# Nanobody design against Armadillo repeat-containing protein 8

Target, Armadillo repeat-containing protein 8 from Rhabditida (possibly a single domain): MPQTLQASAGALQNLAACQFDPSVNVRACVRTEKGLPVLVELLRLHDDKVVCAVTTALRNLSLDQRNRELIGKYAMKDLVAKLPQAGQGCRDPSVSDATVGAVLGILFETVRHSADFTRNIHECGGTERLRSLASSYPVYSGRICKYASQVLWILV

Starting nanobody, numbered sequentially rather than by an antibody scheme: QVQLVESGGGLVQAGGSLRLSCAASGSTLEILAMGWYRQAPGKQREVVATSNILGRTKYADSVKGRFTISRDNDKNTVDLQMNNLKPEDTADYYCRALGLVSGDDLEDYWGQGTQVTVSS

Folding the sequences together gives this model.
């Protein structure tokens, strides 16, 4: 079922991509039609192509306030877990740069709106992972290291 | 584009106080964090104090208890109250702001700097 799940995540990603057209209504519809629970389950798969599509879809969905609340409540632990573990300065080869970038975007969009997300991210171990990522050049690209540093600036 | 204007630097005797101020102007974009950095001659620029839009503050260990950062979100200003100044605090002080430019594009802005000299 991984390819069917990847296709479903890809379809949701495409439908949620536009900010100023019918996709705004689609983002609201995905929330009420069990789309977020499906996306959260897909984050746990060991297939980065699927996880990348899901995190990208969740990044786009996080532009909506109600979706940010649901993402914070139900997905944050799984999202933070996609960031490399602190301590070794190591790259996790099972998680792509694109997935890491999308996770950073979700963290940024959530944490800039409410201190509740800050606490949630701290409790998931996100602060340590972000510190390690911010100082990980050249293991991670300069863009990712800078973005992690910017998210930390808001978070702490 | 955001412009940062610093004021309040100068010459002060050890043990004295100064208050630095920085105002962000120009853009309707959201300023997510502001802070103060400093650079002494021959040294790398270092963070002194930061404040984010959610009200969290952070200080360098060398200034804790002596410096206080305060932010006015309505005016997009950040001040640094510097008490019990030491010659080691002599540096150019720079205001920094993190702004949201478009969508999720973030940009760092820096002021021109203001000189603080602490004489013994």
């Amino acid at each position: 079922m991984p390819q069917t799940l990847q296709a479903s995540a890809g379809a949701l990603q495409n439908l949620a991509a536009c900010q100023f057209d019918p996709s705004v209504n689609v983002r609201a519809c995905v929330r009420t039609e069990k789309g977020l629970p499906v996306l959260v389950e897909l984050l746990r798969l060991h297939d980065d192509k699927v996880v990348c599509a899901v995190t990208t879809a969740l990044r786009n969905l996080s532009l909506d306030q109600r979706n940010r609340e649901l993402i914070g409540k139900y997905a944050m632990k799984d999202l933070v877990a996609k960031l490399p573990q602190a301590g070794q300065g190591c790259r996790d080869p099972s998680v792509s740069d694109a997935t890491v970038g999308a996770v950073l975007g979700i963290l940024f969009e959530t944490v800039r709106h409410s201190a509740d997300f800050t606490r949630n991210i701290h409790e998931c171990g996100g602060t340590e992972r972000l510190r390690s990522l911010a100082s990980s050049y050249p293991v991670y690209s300069g863009r990712i290291c800078k973005y992690a540093s910017q998210v930390l600036w808001i978070l702490v | 584009q955001v412009q940062l204007v610093e004021s309040g630097g100068g010459l002060v005797q050890a043990g004295g106080s100064l208050r630095l101020s920085c105002a962000a102007s120009g853009s309707t974009l959201e300023i997510l964090a502001m802070g103060w950095y400093r650079q002494a001659p021959g040294k790398q620029r270092e963070v002194v104090a930061t404040s984010n839009i959610l009200g969290r503050t952070k200080y360098a260990d060398s200034v804790k208890g002596r410096f206080t950062i305060s932010r006015d979100n309505d005016k997009n200003t950040v001040d640094l109250q510097m008490n019990n100044l030491k010659p080691e605090d002599t540096a150019d002080y720079y205001c920094r702001a993190l702004g949201l430019v478009s969508g999720d594009d973030l940009e760092d802005y820096w002021g021109q700097g203001t000189q603080v000299t602490v004489s013994s």

All structures and binding effects here are computed, not measured, and may be mistaken.

Variant 1. Leu98Phe is predicted to bind more weakly than the starting design, which remains the current lead. Leu98, in CDR3, packs against the target's Gln150, Trp153 and Ile154. With phenylalanine the model finds no reliable binding arrangement, perhaps because a rigid ring fits poorly among these three helix residues.

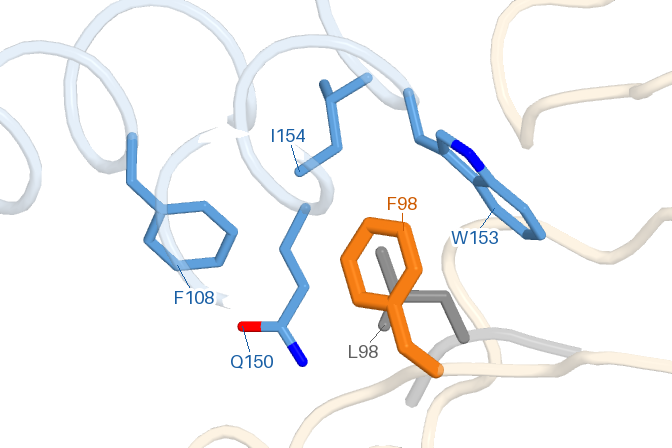
Leu98Phe beside target Phe108, Gln150, Trp153 and Ile154, with the old side chain gray, the new one orange and target residues blue. In every panel, a dashed line is a polar contact in that particular model; only those that persist from model to model count as bonds in the text.

Variant 2. Ala33Arg is a poorer predicted binder and is dropped. The methyl group of Ala33, in CDR1, rests against target Trp153. The variant cannot be placed with confidence, which suggests there is little room here for a long, charged side chain.

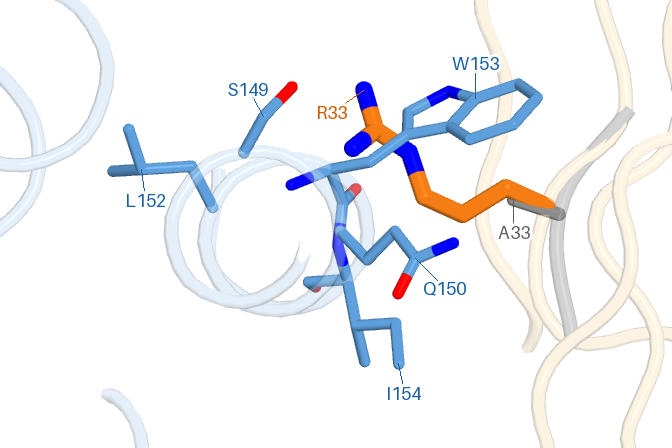
Ala33Arg laid onto the earlier design's pose, with target Gln150, Trp153 and Ile154.

Variant 3. Ile53Leu leaves predicted affinity about the same, so Ile53 stays. Either side chain at this CDR2 position only grazes target Arg112, which may be why the shape matters little. Elsewhere, binder Asp108 gains a hydrogen bond to target Gln150, without evident benefit.

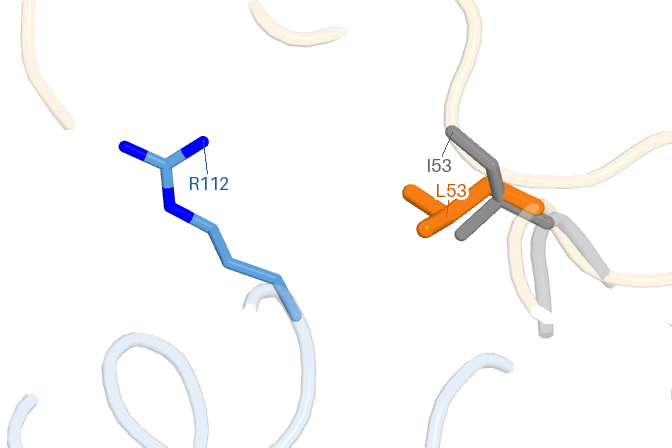
Ile53Leu beside target Arg112.

Variant 4. Asp108Tyr is predicted to bind more tightly and becomes the current lead. The aspartate, in CDR3, hardly reaches the target's Lys146 and Gln150. Tyrosine packs against target Gln150 and Trp153, and forms hydrogen bonds to Ser149 and to the backbone of Ser149 and Gln150. The gain probably comes from a larger side chain that offers this helix both a flat ring and a polar tip.

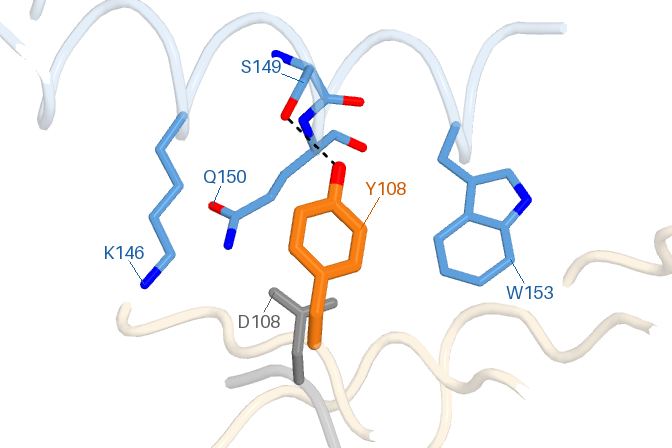
Asp108Tyr with target Lys146, Ser149, Gln150 and Trp153.

Variant 5. With Leu98Ala, predicted affinity decreases sharply, and Leu98 is kept. No dependable complex emerges, and a methyl group is presumably too short to replace leucine's packing against target Gln150, Trp153 and Ile154. Since phenylalanine also does worse, the site seems sensitive to size and shape as well as hydrophobicity.

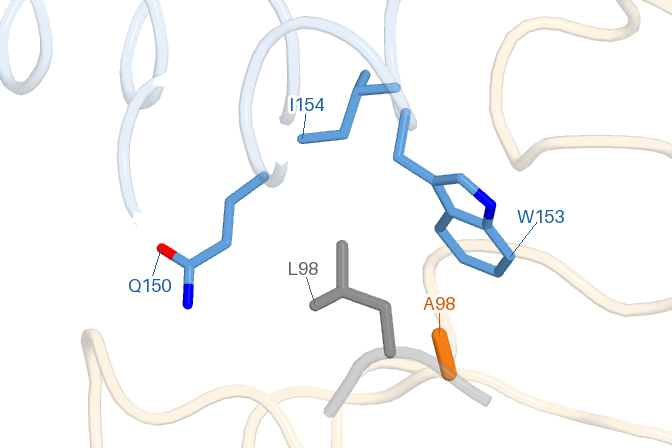
Leu98Ala with target Gln150, Trp153 and Ile154.

Variant 6. Leu54Ile is far less likely to bind, by the model, and is discarded. Leu54, in CDR2, lies against the target's Ser114 and Ala115, whereas the isoleucine variant has no well-defined placement. The two residues are isomers, so a plausible cause is isoleucine's branch at the beta carbon, which could crowd the target or strain the loop.

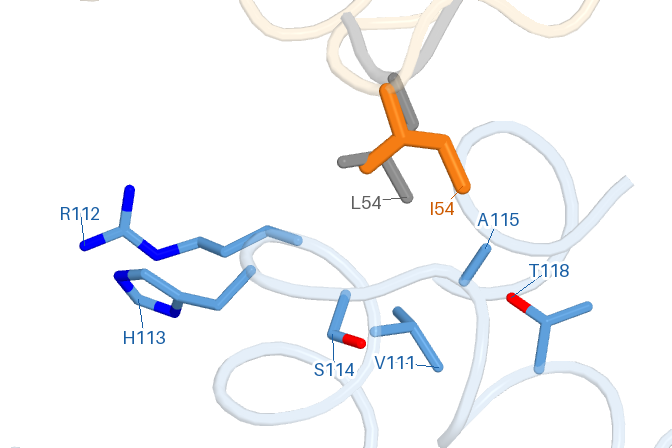
Leu54Ile with target Arg112, Ser114, Ala115 and Thr118.

Variant 7. Arg96Tyr is predicted to diminish binding greatly, leaving the current lead unchanged. Arg96, in CDR3, packs against target Trp153. Aromatic rings often pair well, but here the model cannot settle on a complex. A stiff ring may be unable to fit where arginine's flexible chain does.

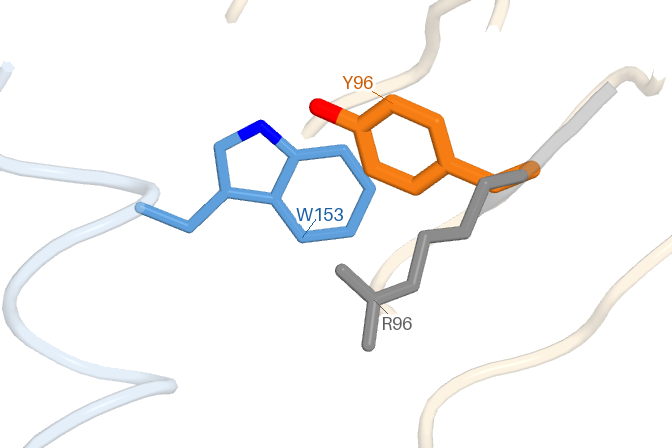
Arg96Tyr laid onto the earlier design's pose, with target Trp153.

Variant 8. Thr50Gln + Leu98Asn is a much poorer predicted binder, and neither mutation is kept. In the current lead, Thr50 in CDR2 touches target Trp153, while Leu98 touches Gln150, Trp153 and Ile154. The variant's binding mode is uncertain. A polar amide at 98 is a reasonable suspect given the earlier results there, but the two effects cannot be separated.

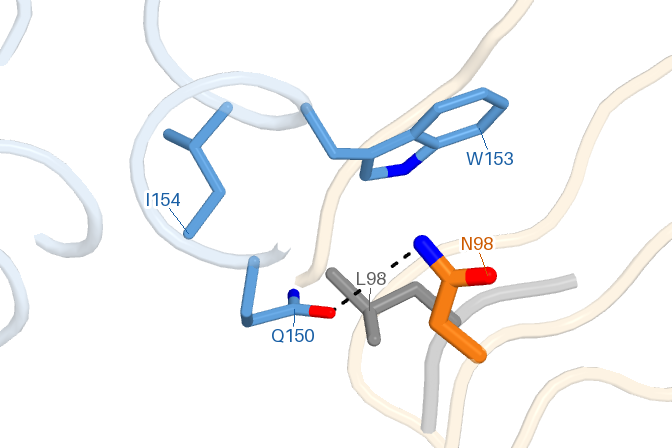
Leu98Asn with target Gln150, Trp153 and Ile154.

Variant 9. Ser51Thr is predicted to boost binding and joins Tyr108 in the current lead. Ser51, in CDR2, has no consistent contact with the target, and threonine only brushes target Trp153. The contacts do not explain the gain, though the added methyl might help steady CDR2.

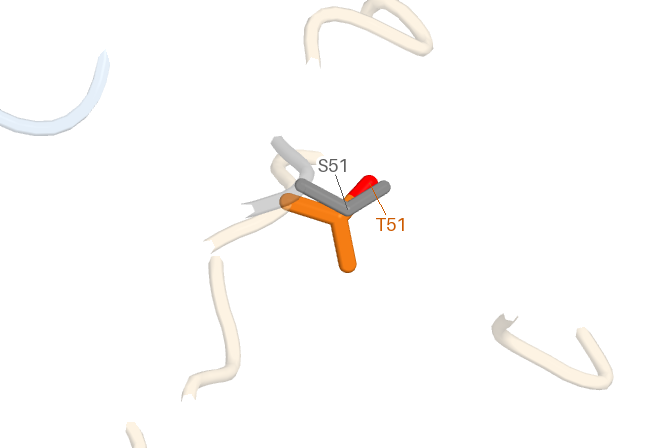
Ser51Thr, with no target residue close enough to be drawn.

Variant 10. Leu32Asn is predicted to bind far more weakly and is set aside. Leu32, in CDR1, packs against target Phe108, and with asparagine the model gives no trustworthy complex. A shorter, polar side chain is probably a poor partner for that nonpolar ring.

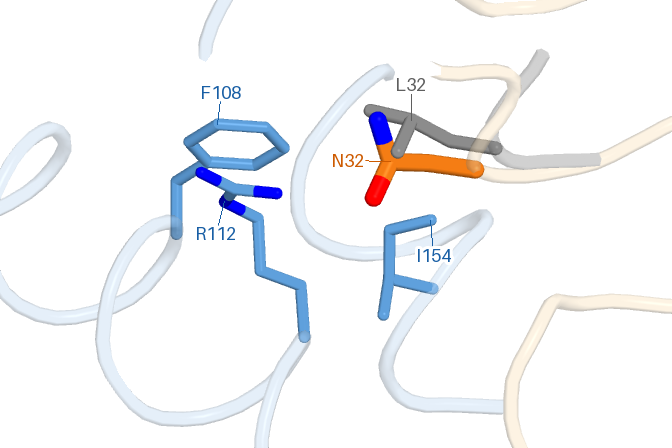
Leu32Asn with target Phe108, Arg112 and Ile154.

Variant 11. For Ala33Gln, predicted affinity decreases steeply, so alanine stays. Ala33 sits against target Trp153, and the glutamine variant cannot be positioned reliably. Both a neutral and a charged long side chain have now done worse here, which points to limited space more than to charge.

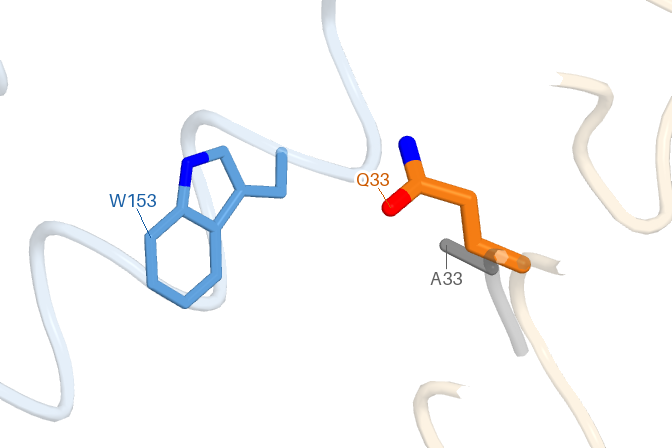
Ala33Gln beside target Trp153.

Variant 12. Leu106Lys + Tyr108Asp is much less likely to bind, by the model, and is not carried forward. Leu106, in CDR3, packs against the target's Phe108, Tyr147 and Gln150, with a backbone hydrogen bond to Gln150. Binder Tyr108 packs against target Lys146, Gln150 and Trp153 and hydrogen-bonds to Ser149 and Gln150. With both replaced by charged residues, no credible complex is found. Reversing variant 4 probably accounts for part of the loss, leaving the lysine's share unknown.

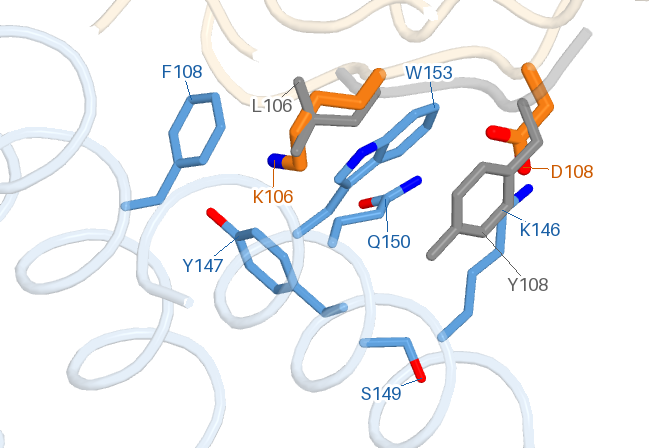
Leu106Lys + Tyr108Asp with target Phe108, Lys146, Tyr147, Ser149, Gln150 and Trp153.

Variant 13. With Leu54Arg, predicted affinity increases, and this becomes the current lead. Leucine at this stage touches only target Ser114. Arginine packs against Ser114 and Ala115 and adds a hydrogen bond to the backbone of target Arg112. Like leucine, and unlike isoleucine, it is unbranched at the beta carbon, and its polar end plausibly supplies the gain. The improvement comes despite two losses: binder Asp104's salt bridge to target Arg59, and binder Leu106's backbone hydrogen bond to target Gln150.

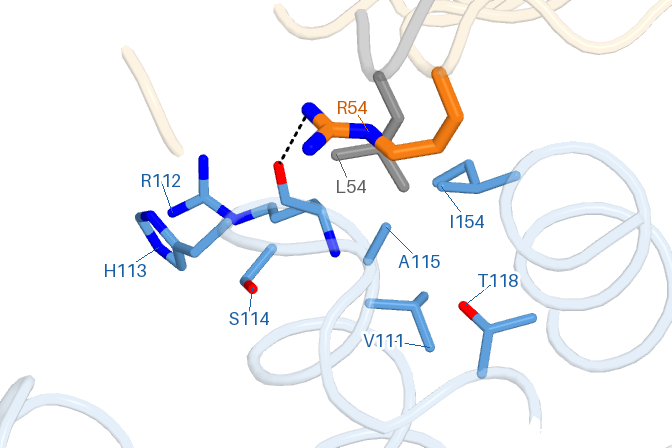
Leu54Arg with target Val111, Arg112, Ser114 and Ala115.

Variant 14. Thr50Arg + Arg96Leu is a better predicted binder, and both mutations enter the current lead. Both positions pack against target Trp153 before and after, so an arginine stays beside that ring but now comes from CDR2. That loop also engages more: Thr51 gains a backbone hydrogen bond to target Trp153, Asn52 packs against target Ile154, and Ile53 against target Arg112. Binder Tyr108 loses its hydrogen bond to target Ser149. Closer seating of CDR2 may explain the gain, but neither mutation can be credited alone.

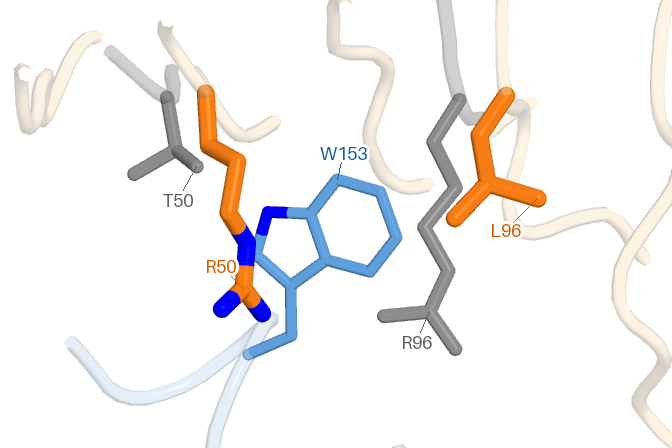
Thr50Arg + Arg96Leu around target Trp153.

Variant 15. Tyr108Phe is predicted to bind more weakly, so the tyrosine is retained. Phenylalanine keeps the packing against target Gln150 and Trp153 but loses Lys146. Elsewhere, binder Leu106 regains its backbone hydrogen bond to target Gln150. Binder Thr51 loses its bond to target Trp153, however, and Lys58 and Leu98 lose their packing against target Val156 and Trp153, respectively. Tyr108 no longer hydrogen-bonds to Ser149 in the current lead, so its hydroxyl may help through reach and overall positioning.

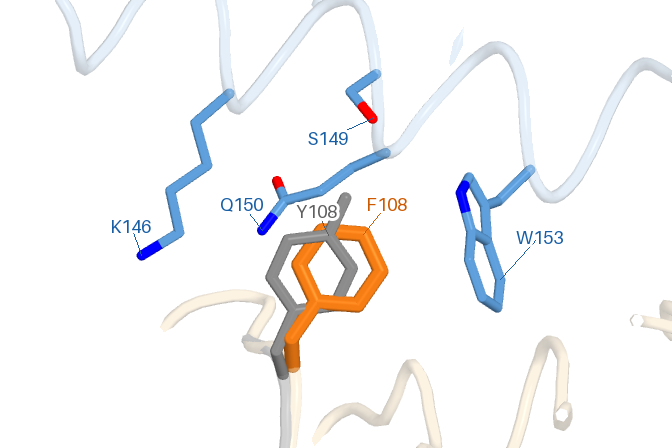
Tyr108Phe with target Lys146, Ser149, Gln150 and Trp153.

Variant 16. Leu96Tyr is predicted to diminish binding severely and is not adopted. Leu96 packs against target Trp153, while tyrosine again leaves the complex unresolved. It has now fared badly in place of both arginine and leucine, suggesting that this position cannot accommodate its ring.

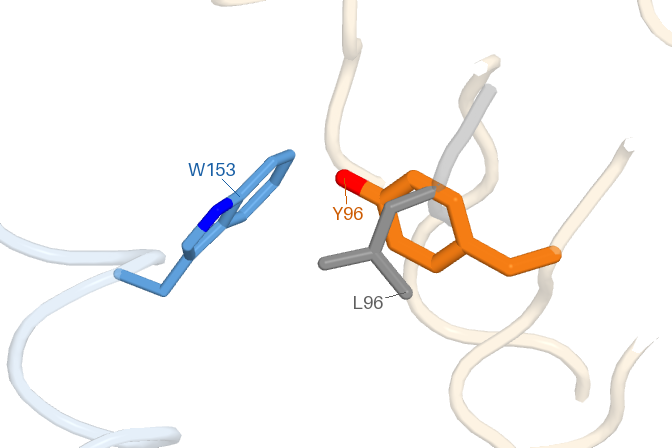
Leu96Tyr beside target Trp153.

The best design overall is variant 14, which carries Thr50Arg + Ser51Thr + Leu54Arg + Arg96Leu + Asp108Tyr. It is predicted to bind far more tightly than the starting design, with a confidently modelled interface.

Final sequence: QVQLVESGGGLVQAGGSLRLSCAASGSTLEILAMGWYRQAPGKQREVVARTNIRGRTKYADSVKGRFTISRDNDKNTVDLQMNNLKPEDTADYYCLALGLVSGDDLEYYWGQGTQVTVSS

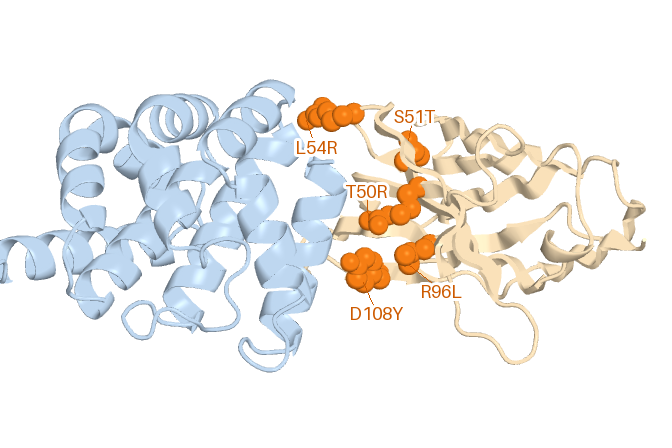
The whole final complex, with the target pale blue, the binder pale orange and side chains that differ from the start as orange spheres.

The predictions favor a binder that closely surrounds target Trp153 and its neighbors Gln150 and Ile154. On the binder, that means a small residue at 33, leucine at 98, Arg50 paired with Leu96, and tyrosine rather than aspartate or phenylalanine at 108. Threonine is preferred to serine at 51, and it joins Asn52 in hydrogen-bonding to this stretch of the target.

Target Phe108 is a second hydrophobic anchor, covered by binder Leu32, Leu100 and Leu106. Near target Ser114 and Ala115, the model favors arginine at binder position 54, which reaches the backbone of target Val111 and Arg112. Binder Glu30 and Glu107 form salt bridges with target Arg112 and Lys146, while binder Lys58 sits near the like-charged target Arg131, though none of these three binder positions is varied.

The predictions argue against long side chains at binder position 33, tyrosine at 96, isoleucine at 54, asparagine at 32, and either shrinking or enlarging Leu98. Polar replacements at 98 and 106 also look unfavorable, but they appear only alongside other mutations.